Q: The target is an LXG domain-containing protein from Paenibacillus, possibly a single domain of it: MFGLSRANNDVKSLEAAQELLSALETLKGRLNTAFKDRVIDTGYYQSVRADTHSIEQTLRTFALHHERSYNRSVGFVERMQQQQPKGMLSK

The starting nanobody, numbered sequentially along its chain, is: QVQLQESGGGLVQAGGSLRLSCAGSGRTRFIFIMAWFRQAPGKEREFVSSISLKSGSTVYRDSVKGRFTIARDNAANAVYLQMNSLKPEDTAVYYCAAGIVSDEYDYWGQGTQVTVSS

Predicted complex (target, then binder):
């Protein structure tokens, strides 16, 4: 069992999801500006907002899943380290 | 596991100012958002302000816009809430919260009391 290897994969996945969530916030801001400036109509605006919301919810679920997986892997390693004797032989 | 520690609460006269601090410790690598909530006696906890630790984007409850300012210190995994022009209705326990995605807060501090006397 390689908790550190799984934890490293969870880090990559979680950070990627967070970057994409940040990009969605930027997209929503530009979409709002385009709507306010009347570059796009209400129908287009509402449709893109709905699609963005769906993608956002998927990315949130993905990020939370990998956070939980990461915490399980790190918690397991910490419990193993706490079970090892401490003394003159440990650094 | 993330631990949040609030400080800076206290008693202040209406019109006065306070600055709240919240420091995160532990597994803080993935904290994406930090926020302040407040709860007055007999009321439900309510959102006050949030800041993205990634983009710096801020959100404020309408009733505090222009009076409260949230700021971040990413190196310390900390946020601050500068509260100006305080009103008696701002009296509450203020909670720091943090999460890995917007609008979901998995980590909470113990809270700090803010009391605004008229």
């Amino acid at each position: 069992m390689f908790g550190l290897s799984r934890a490293n994969n969870d880090v990559k996945s979680l950070e990627a999801a967070q970057e994409l969530l940040s990009a969605l916030e930027t997209l929503k801001g530009r979409l709002n500006t385009a709507f306010k400036d009347r570059v796009i109509d209400t129908g287009y605006y509402q449709s893109v907002r709905a699609d963005t919301h769906s993608i956002e919810q998927t990315l949130r679920t993905f990020a939370l899943h990998h956070e939980r997986s990461y915490n399980r892997s790190v918690g397991f390693v910490e419990r193993m380290q706490q079970q090892q004797p401490k003394g003159m032989l440990s650094k | 596991q993330v631990q949040l520690q609030e400080s800076g609460g206290g008693l202040v006269q209406a019109g006065g100012s306070l600055r709240l601090s919240c420091a995160g410790s532990g597994r803080t690598r993935f904290i994406f958002i930090m926020a302040w909530f407040r709860q007055a006696p007999g009321k439900e906890r309510e959102f006050v302000s949030s800041i993205s630790l990634k983009s710096g984007s801020t959100v404020y409850r309408d009733s505090v816009k222009g009076r409260f300012t949230i700021a971040r210190d990413n190196a310390a995994n900390a946020v601050y809430l500068q509260m100006n022009s305080l009103k008696p209705e701002d009296t509450a326990v203020y909670y720091c919260a943090a999460g890995i995605v917007s609008d979901e807060y998995d980590y909470w501090g113990q809270g700090t009391q803010v009391t605004v006397s008229s």

A: All structures and binding effects here are computed predictions, not experimental measurements.

Q: The first trial is p.Asp103Asn/p.Tyr107Glu in the nanobody's CDR3. Asp103 grazes target Arg60, and Tyr107 hydrogen-bonds to target Glu67. What happens?

A: It ranks far worse, with no reliable pose. Glu107 may repel the target's Glu67, though either swap could be responsible.

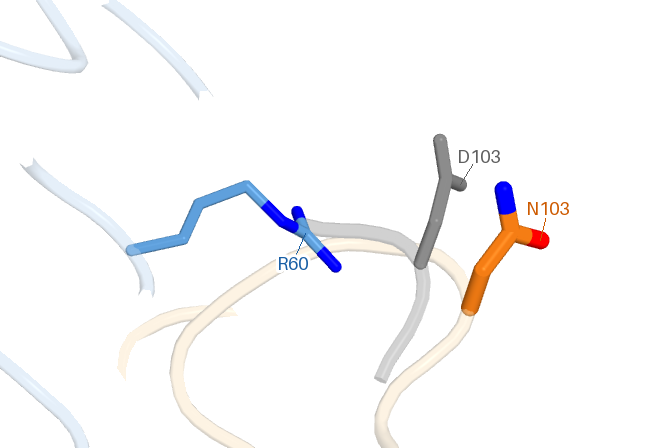
Swap p.Asp103Asn overlaid on the earlier pose near Arg60, with the old side chain gray, the new orange and target residues blue. Here and below, any dashes link polar atoms that lie close in one sampled model; the description keeps to bonds found in a majority of the models.

Q: What about p.Ile100Arg/p.Asp106Leu, also in CDR3? Ile100 packs against target Ala63, Leu64 and Glu67, and its backbone bonds to target Gln18. Asp106 lies near the like-charged Glu67.

A: Predicted binding is weaker, and the placement is uncertain. Arginine's charge may suit that partly nonpolar patch poorly.

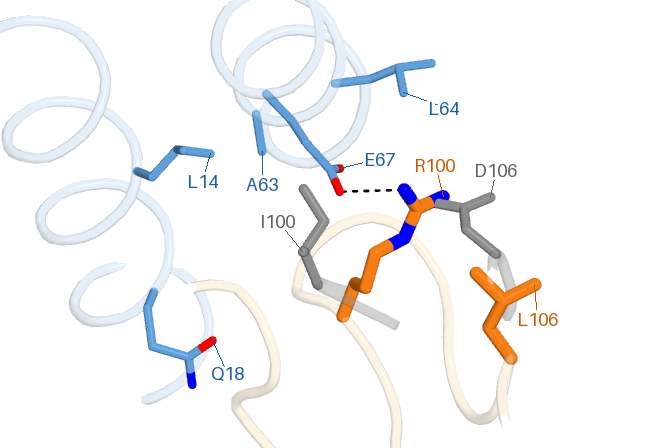
Swaps p.Ile100Arg/p.Asp106Leu near target Gln18, Ala63, Leu64 and Glu67.

Q: In CDR1, p.Arg29Asp/p.Phe32Leu replaces an arginine that touches target Val11 and salt-bridges to target Glu15, and a ring resting on target Gln18.

A: The variant ranks worse and has no dependable pose. Reversing the charge beside the target's Glu15 probably turns attraction into repulsion.

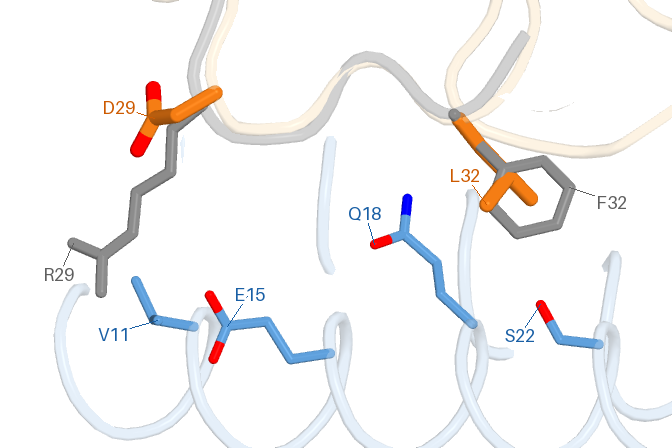
Swaps p.Arg29Asp/p.Phe32Leu overlaid on the earlier pose near target Val11, Glu15 and Gln18.

Q: How does p.Ile100Leu/p.Asp106Glu fare? It alters the contact with target Ala63 and Leu64, and the acid near target Glu67.

A: It ranks far worse, without a convincing pose. Both swaps are conservative, so side-chain shape may matter here.

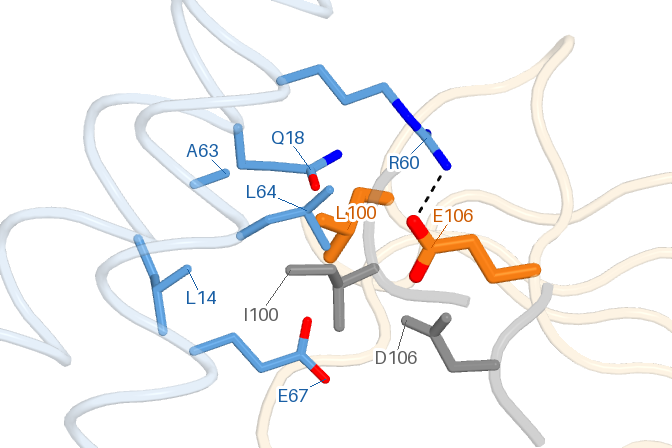
Swaps p.Ile100Leu/p.Asp106Glu near target Ala63, Leu64 and Glu67.

Q: And p.Phe32Leu/p.Ile100Arg, changing the ring on target Gln18 and the isoleucine on target Leu64?

A: The model predicts far weaker binding and cannot settle on a placement. Two packing contacts may be disturbed at once.

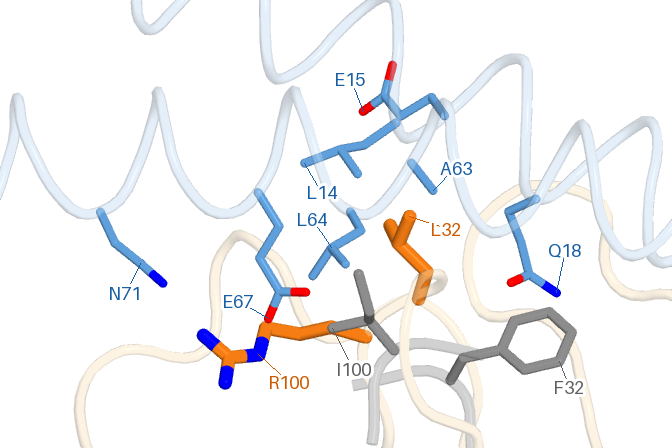
Swaps p.Phe32Leu/p.Ile100Arg near target Gln18, Leu64 and Glu67.

Q: Next is p.Arg29Gly/p.Tyr107Val. The old residues pair with target Glu15 and Glu67, respectively.

A: This ranks far worse, with no trustworthy pose. Neither new side chain can form those polar bonds, which may contribute.

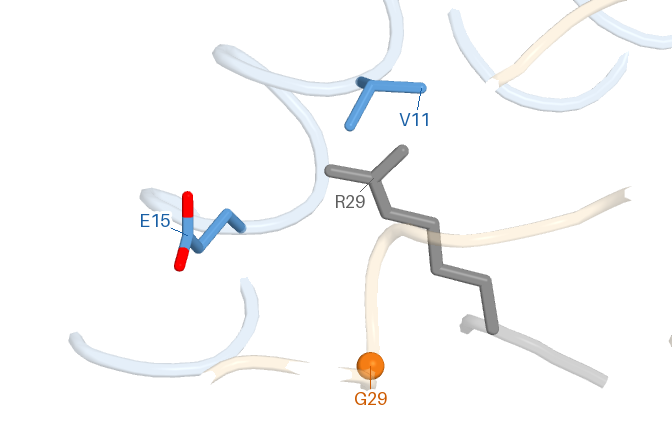
Swap p.Arg29Gly near target Val11 and Glu15.

Q: What does p.Phe30Ser/p.Asp106Phe do? CDR1's Phe30 lies against target Val11, Leu14, Glu15 and Tyr70, its backbone bonded to target Gln18. Asp106 neighbors target Glu67.

A: Binding is predicted to be far weaker, and the pose is unresolved. Serine is probably too small and polar to replace the ring.

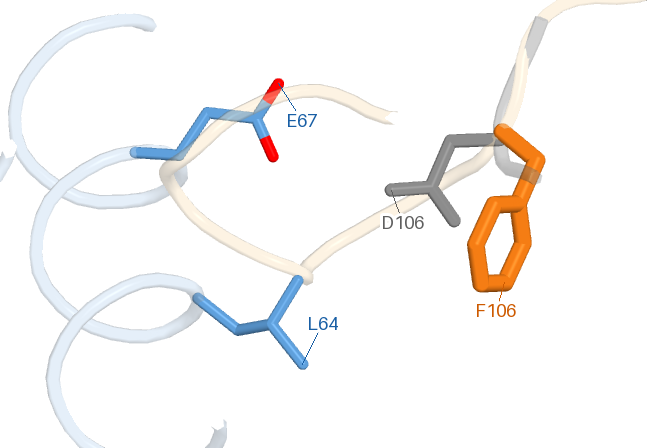
Swap p.Asp106Phe overlaid on the earlier pose near target Leu64 and Glu67.

Q: Consider p.Arg27Asn/p.Glu104Gln. CDR1's Arg27 touches target Val74 and salt-bridges to target Glu78. CDR3's Glu104 touches target Leu64 and salt-bridges to target Arg60.

A: It ranks about the same, so the starting sequence remains the working design. Asn27 hydrogen-bonds to target Asn71, while Gln104 only brushes its former partners. Both salt bridges seem dispensable, perhaps offset by the new bond.

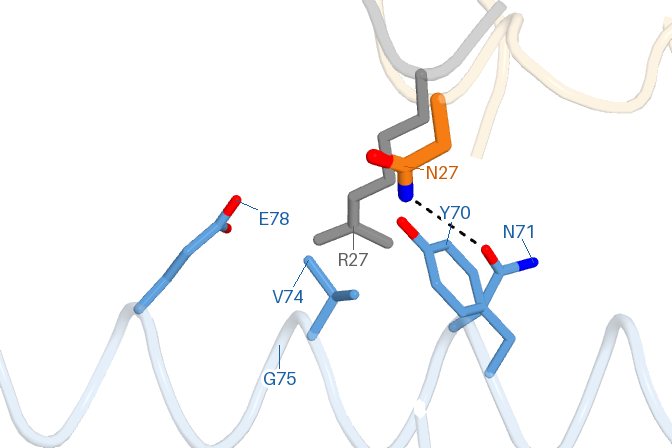
Swap p.Arg27Asn near target Asn71, Val74 and Glu78.

Q: Then p.Asp103Leu/p.Asp106Lys removes the acids near target Arg60 and Glu67.

A: The pair ranks far worse and yields no clear pose. Lysine might be expected to suit the target's Glu67, and the contacts don't explain the drop.

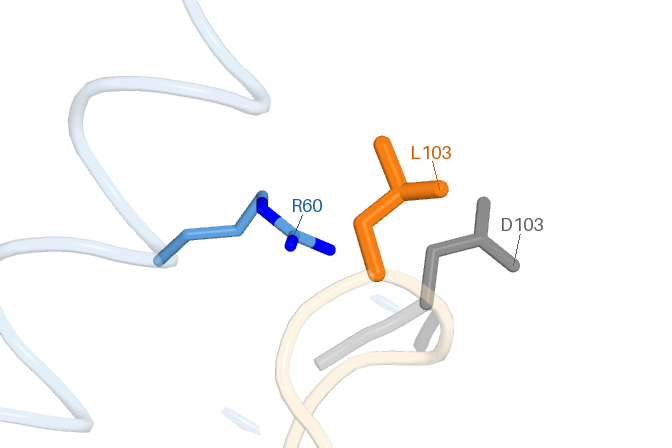
Swap p.Asp103Leu overlaid on the earlier pose near target Arg60.

Q: What of p.Phe30Trp/p.Tyr107Phe? Phe30 sits among target Val11, Leu14, Glu15 and Tyr70, and Tyr107 bonds to target Glu67.

A: It is predicted to bind more tightly and becomes the working design. Trp30 keeps the old contacts and also reaches the target's Glu67, while Phe107 has no steady partner. Nanobody Phe32 gains target Leu21 and Ser22, and Asp106 no longer crowds the target's Glu67. The larger ring plausibly covers its patch better, though neither swap is tested alone.

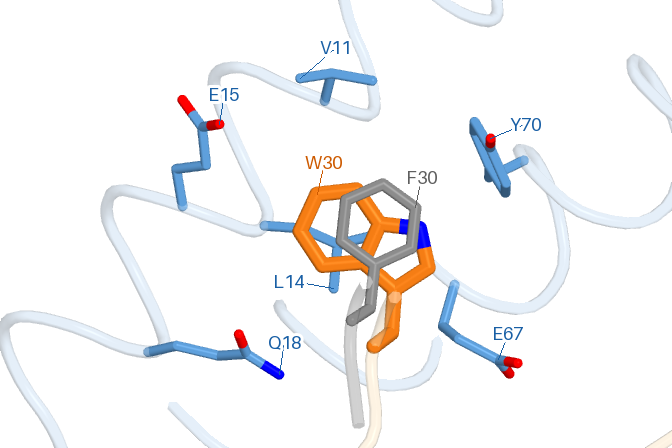
Swap p.Phe30Trp among target Val11, Leu14, Glu15, Glu67 and Tyr70.

Q: On that design comes p.Ser55Leu/p.Glu104Ile. CDR2's Ser55 just reaches target Ser22, and Glu104 now packs against target Arg60.

A: This ranks better, and both swaps are carried forward. Leu55 rests on target Ser22 and Glu25, while Ile104 skims target Arg60 and Leu64. Nanobody Ser57 gains a hydrogen bond to the target's Glu25, although CDR1 loses a few contacts. Closer engagement by CDR2 may explain the gain.

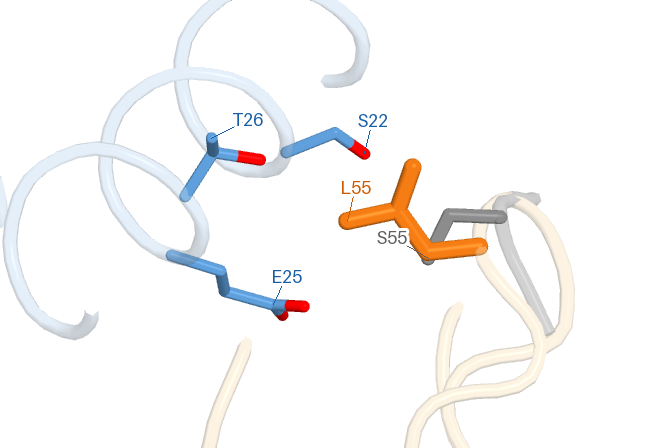
Swap p.Ser55Leu near target Ser22, Glu25 and Thr26.

Q: How about p.Arg27Val/p.Leu55Ser? Arg27 salt-bridges to target Glu78, and Leu55 covers target Ser22 and Glu25.

A: Far weaker binding is predicted, with no credible pose. Valine cannot make the polar bonds that arginine or asparagine makes at 27, but the pair leaves the cause open.

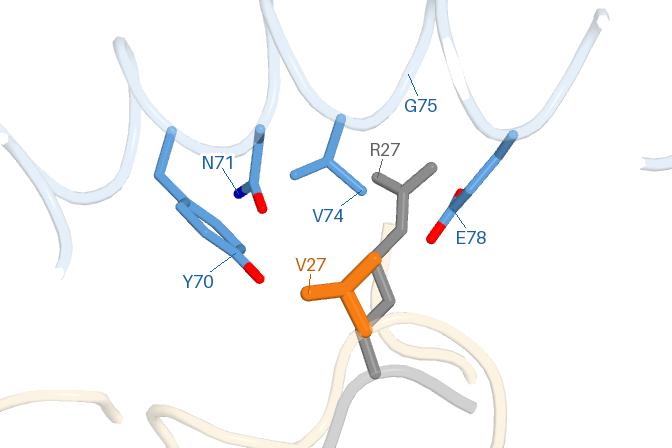
Swap p.Arg27Val near target Asn71, Val74 and Glu78.

Q: And p.Arg27Val/p.Ser57Ile, where the old residues bond to target Glu78 and Glu25, respectively?

A: It also ranks far worse and cannot be placed reliably. Suspicion falls on Val27, shared with the previous trial.

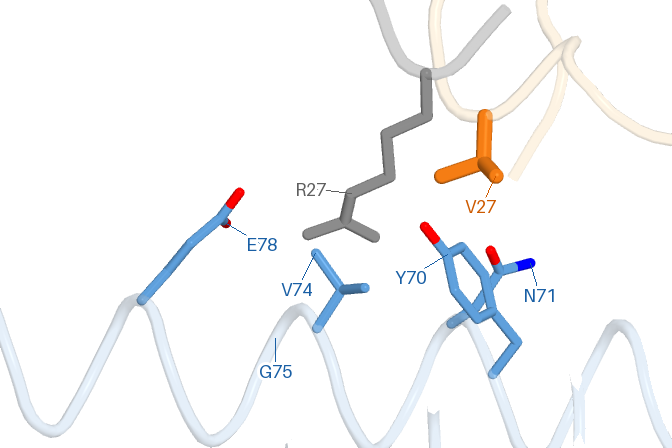
Swap p.Arg27Val beside target Tyr70, Asn71 and Glu78.

Q: With p.Ser57Ala/p.Phe107Met, the hydroxyl bonded to target Glu25 goes, as does a ring without steady target contact.

A: The design ranks far worse, its pose uncertain. The lost bond may matter, or the ring may support CDR3's shape.

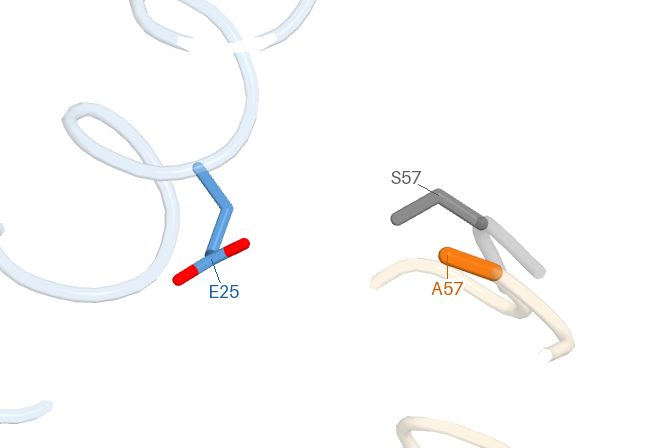
Swap p.Ser57Ala near target Glu25.

Q: What about p.Ser57Gln/p.Phe107Glu, changing the same partner of target Glu25 and the same ring?

A: Predicted binding is far weaker, and no firm pose emerges. Every variant lacking an aromatic residue at 107 has dropped, which hints at a structural role.

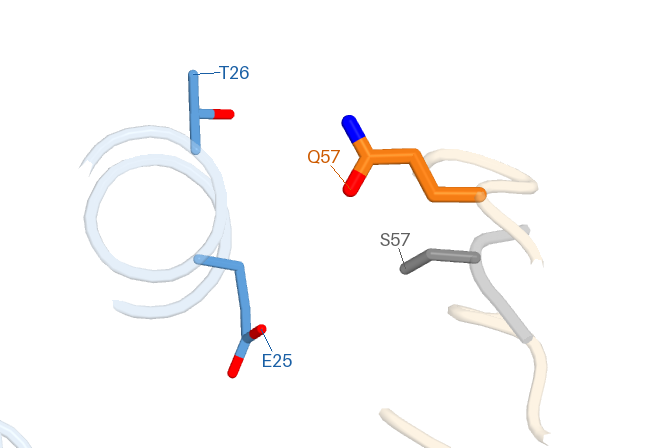
Swap p.Ser57Gln near target Glu25 and Thr26.

Q: Next comes p.Ser52Gly/p.Ile100Val. CDR2's Ser52 grazes target Glu25, and Ile100 lies on target Ala63, Leu64 and Glu67.

A: It ranks far worse, lacking a dependable placement. Valine may underfill the site, or glycine may loosen CDR2.

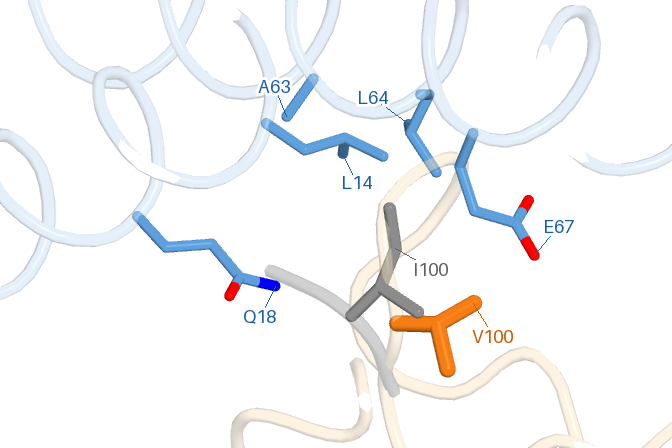
Swap p.Ile100Val overlaid on the earlier pose near target Ala63, Leu64 and Glu67.

Q: How does p.Trp30Phe/p.Ser102Ala fare? Trp30 covers target Val11, Leu14, Glu15 and Tyr70. CDR3's Ser102 bonds to target Arg60 through both backbone and side chain.

A: The prediction is far weaker binding, with the pose in doubt. A smaller ring and a missing hydroxyl could weaken both ends of the interface.

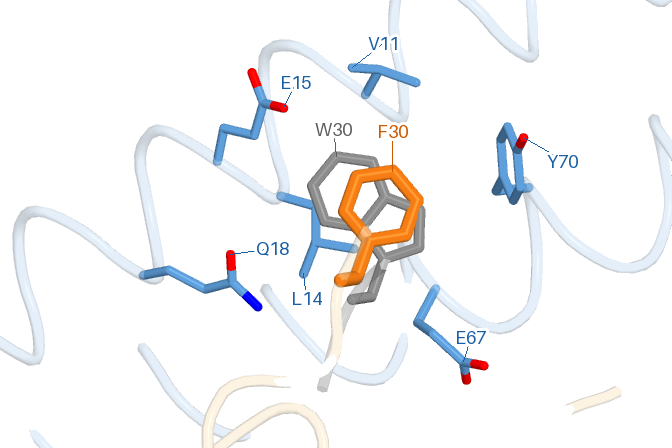
Swap p.Trp30Phe among target Val11, Leu14, Glu15 and Tyr70.

Q: And p.Trp30Phe/p.Val101Phe? It changes that same ring and the CDR3 valine nestled against target Leu21, Arg60 and Leu64.

A: This ranks far worse, with no settled pose. Phe30 is compatible with the starting pose, so crowding by Phe101 is plausible, though losing tryptophan may contribute.

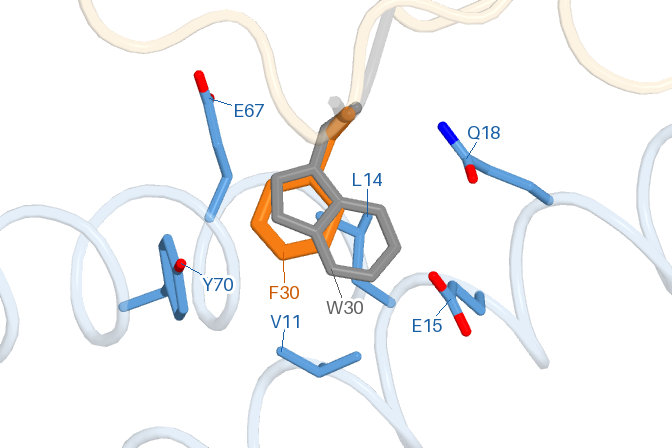
Swap p.Trp30Phe near target Leu14, Gln18 and Tyr70.

Q: What happens with p.Leu55Ser/p.Ser57Ile? Leu55 rests on target Ser22 and Glu25, and Ser57 hydrogen-bonds to that glutamate.

A: It ranks better and becomes the working design. The positions trade roles: Ser55 now bonds to the target's Glu25, and Ile57 packs against it. Elsewhere, Arg27 engages target Tyr70 and Asn71, Trp30 bonds to target Glu15, and Arg29 leaves target Val11. The target's Glu25 seems to suit a hydroxyl for its charged tip and a nonpolar neighbor for its stem. Each swap ranks far worse when paired with p.Arg27Val, which further implicates that valine.

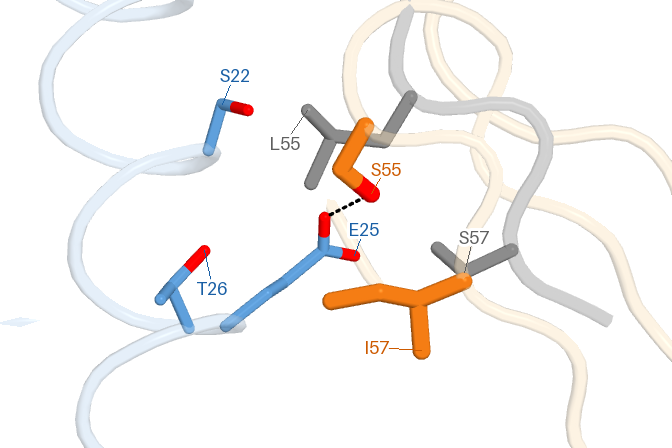
Swaps p.Leu55Ser/p.Ser57Ile near target Ser22, Glu25 and Thr26.

Q: Which design is best overall?

A: This one, which ranks far better than the start, though its predicted interface is only moderately confident. It carries p.Phe30Trp/p.Ser57Ile/p.Glu104Ile/p.Tyr107Phe: QVQLQESGGGLVQAGGSLRLSCAGSGRTRWIFIMAWFRQAPGKEREFVSSISLKSGITVYRDSVKGRFTIARDNAANAVYLQMNSLKPEDTAVYYCAAGIVSDIYDFWGQGTQVTVSS

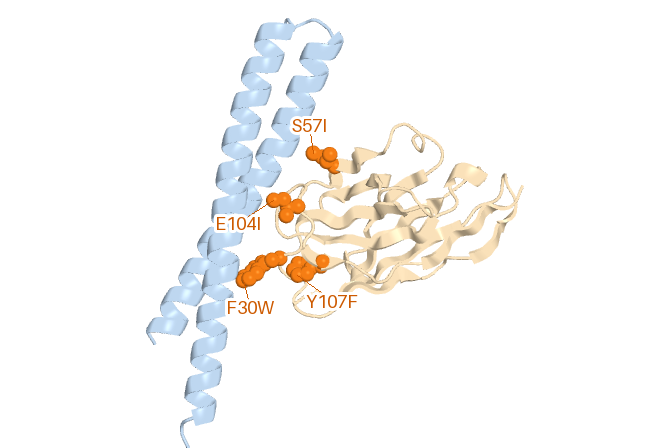
The final complex, with the target pale blue, the nanobody pale orange and side chains differing from the start as orange spheres.

Q: What does this target want from a binder?

A: The predictions favor nonpolar packing on its helices, bordered by polar bonds. In CDR1, that means tryptophan at 30 against target Val11, Leu14 and Tyr70, phenylalanine at 32 on target Gln18 and Leu21, and a polar side chain at 27. Arg29 and CDR2's Lys54 supply positive charges for target Glu15 and Glu19. Serines at 52 and 55 join isoleucine at 57 around target Glu25. In CDR3, Ile100 and Val101 cover target Leu64, while Ser102 and Asp103 bond to target Arg60.

Since swaps always come in pairs, the cautions are inferences. The predictions disfavor valine at 27, losing the charge at 29, a small residue at 30, reshaping 100 or 101, and a nonaromatic residue at 107.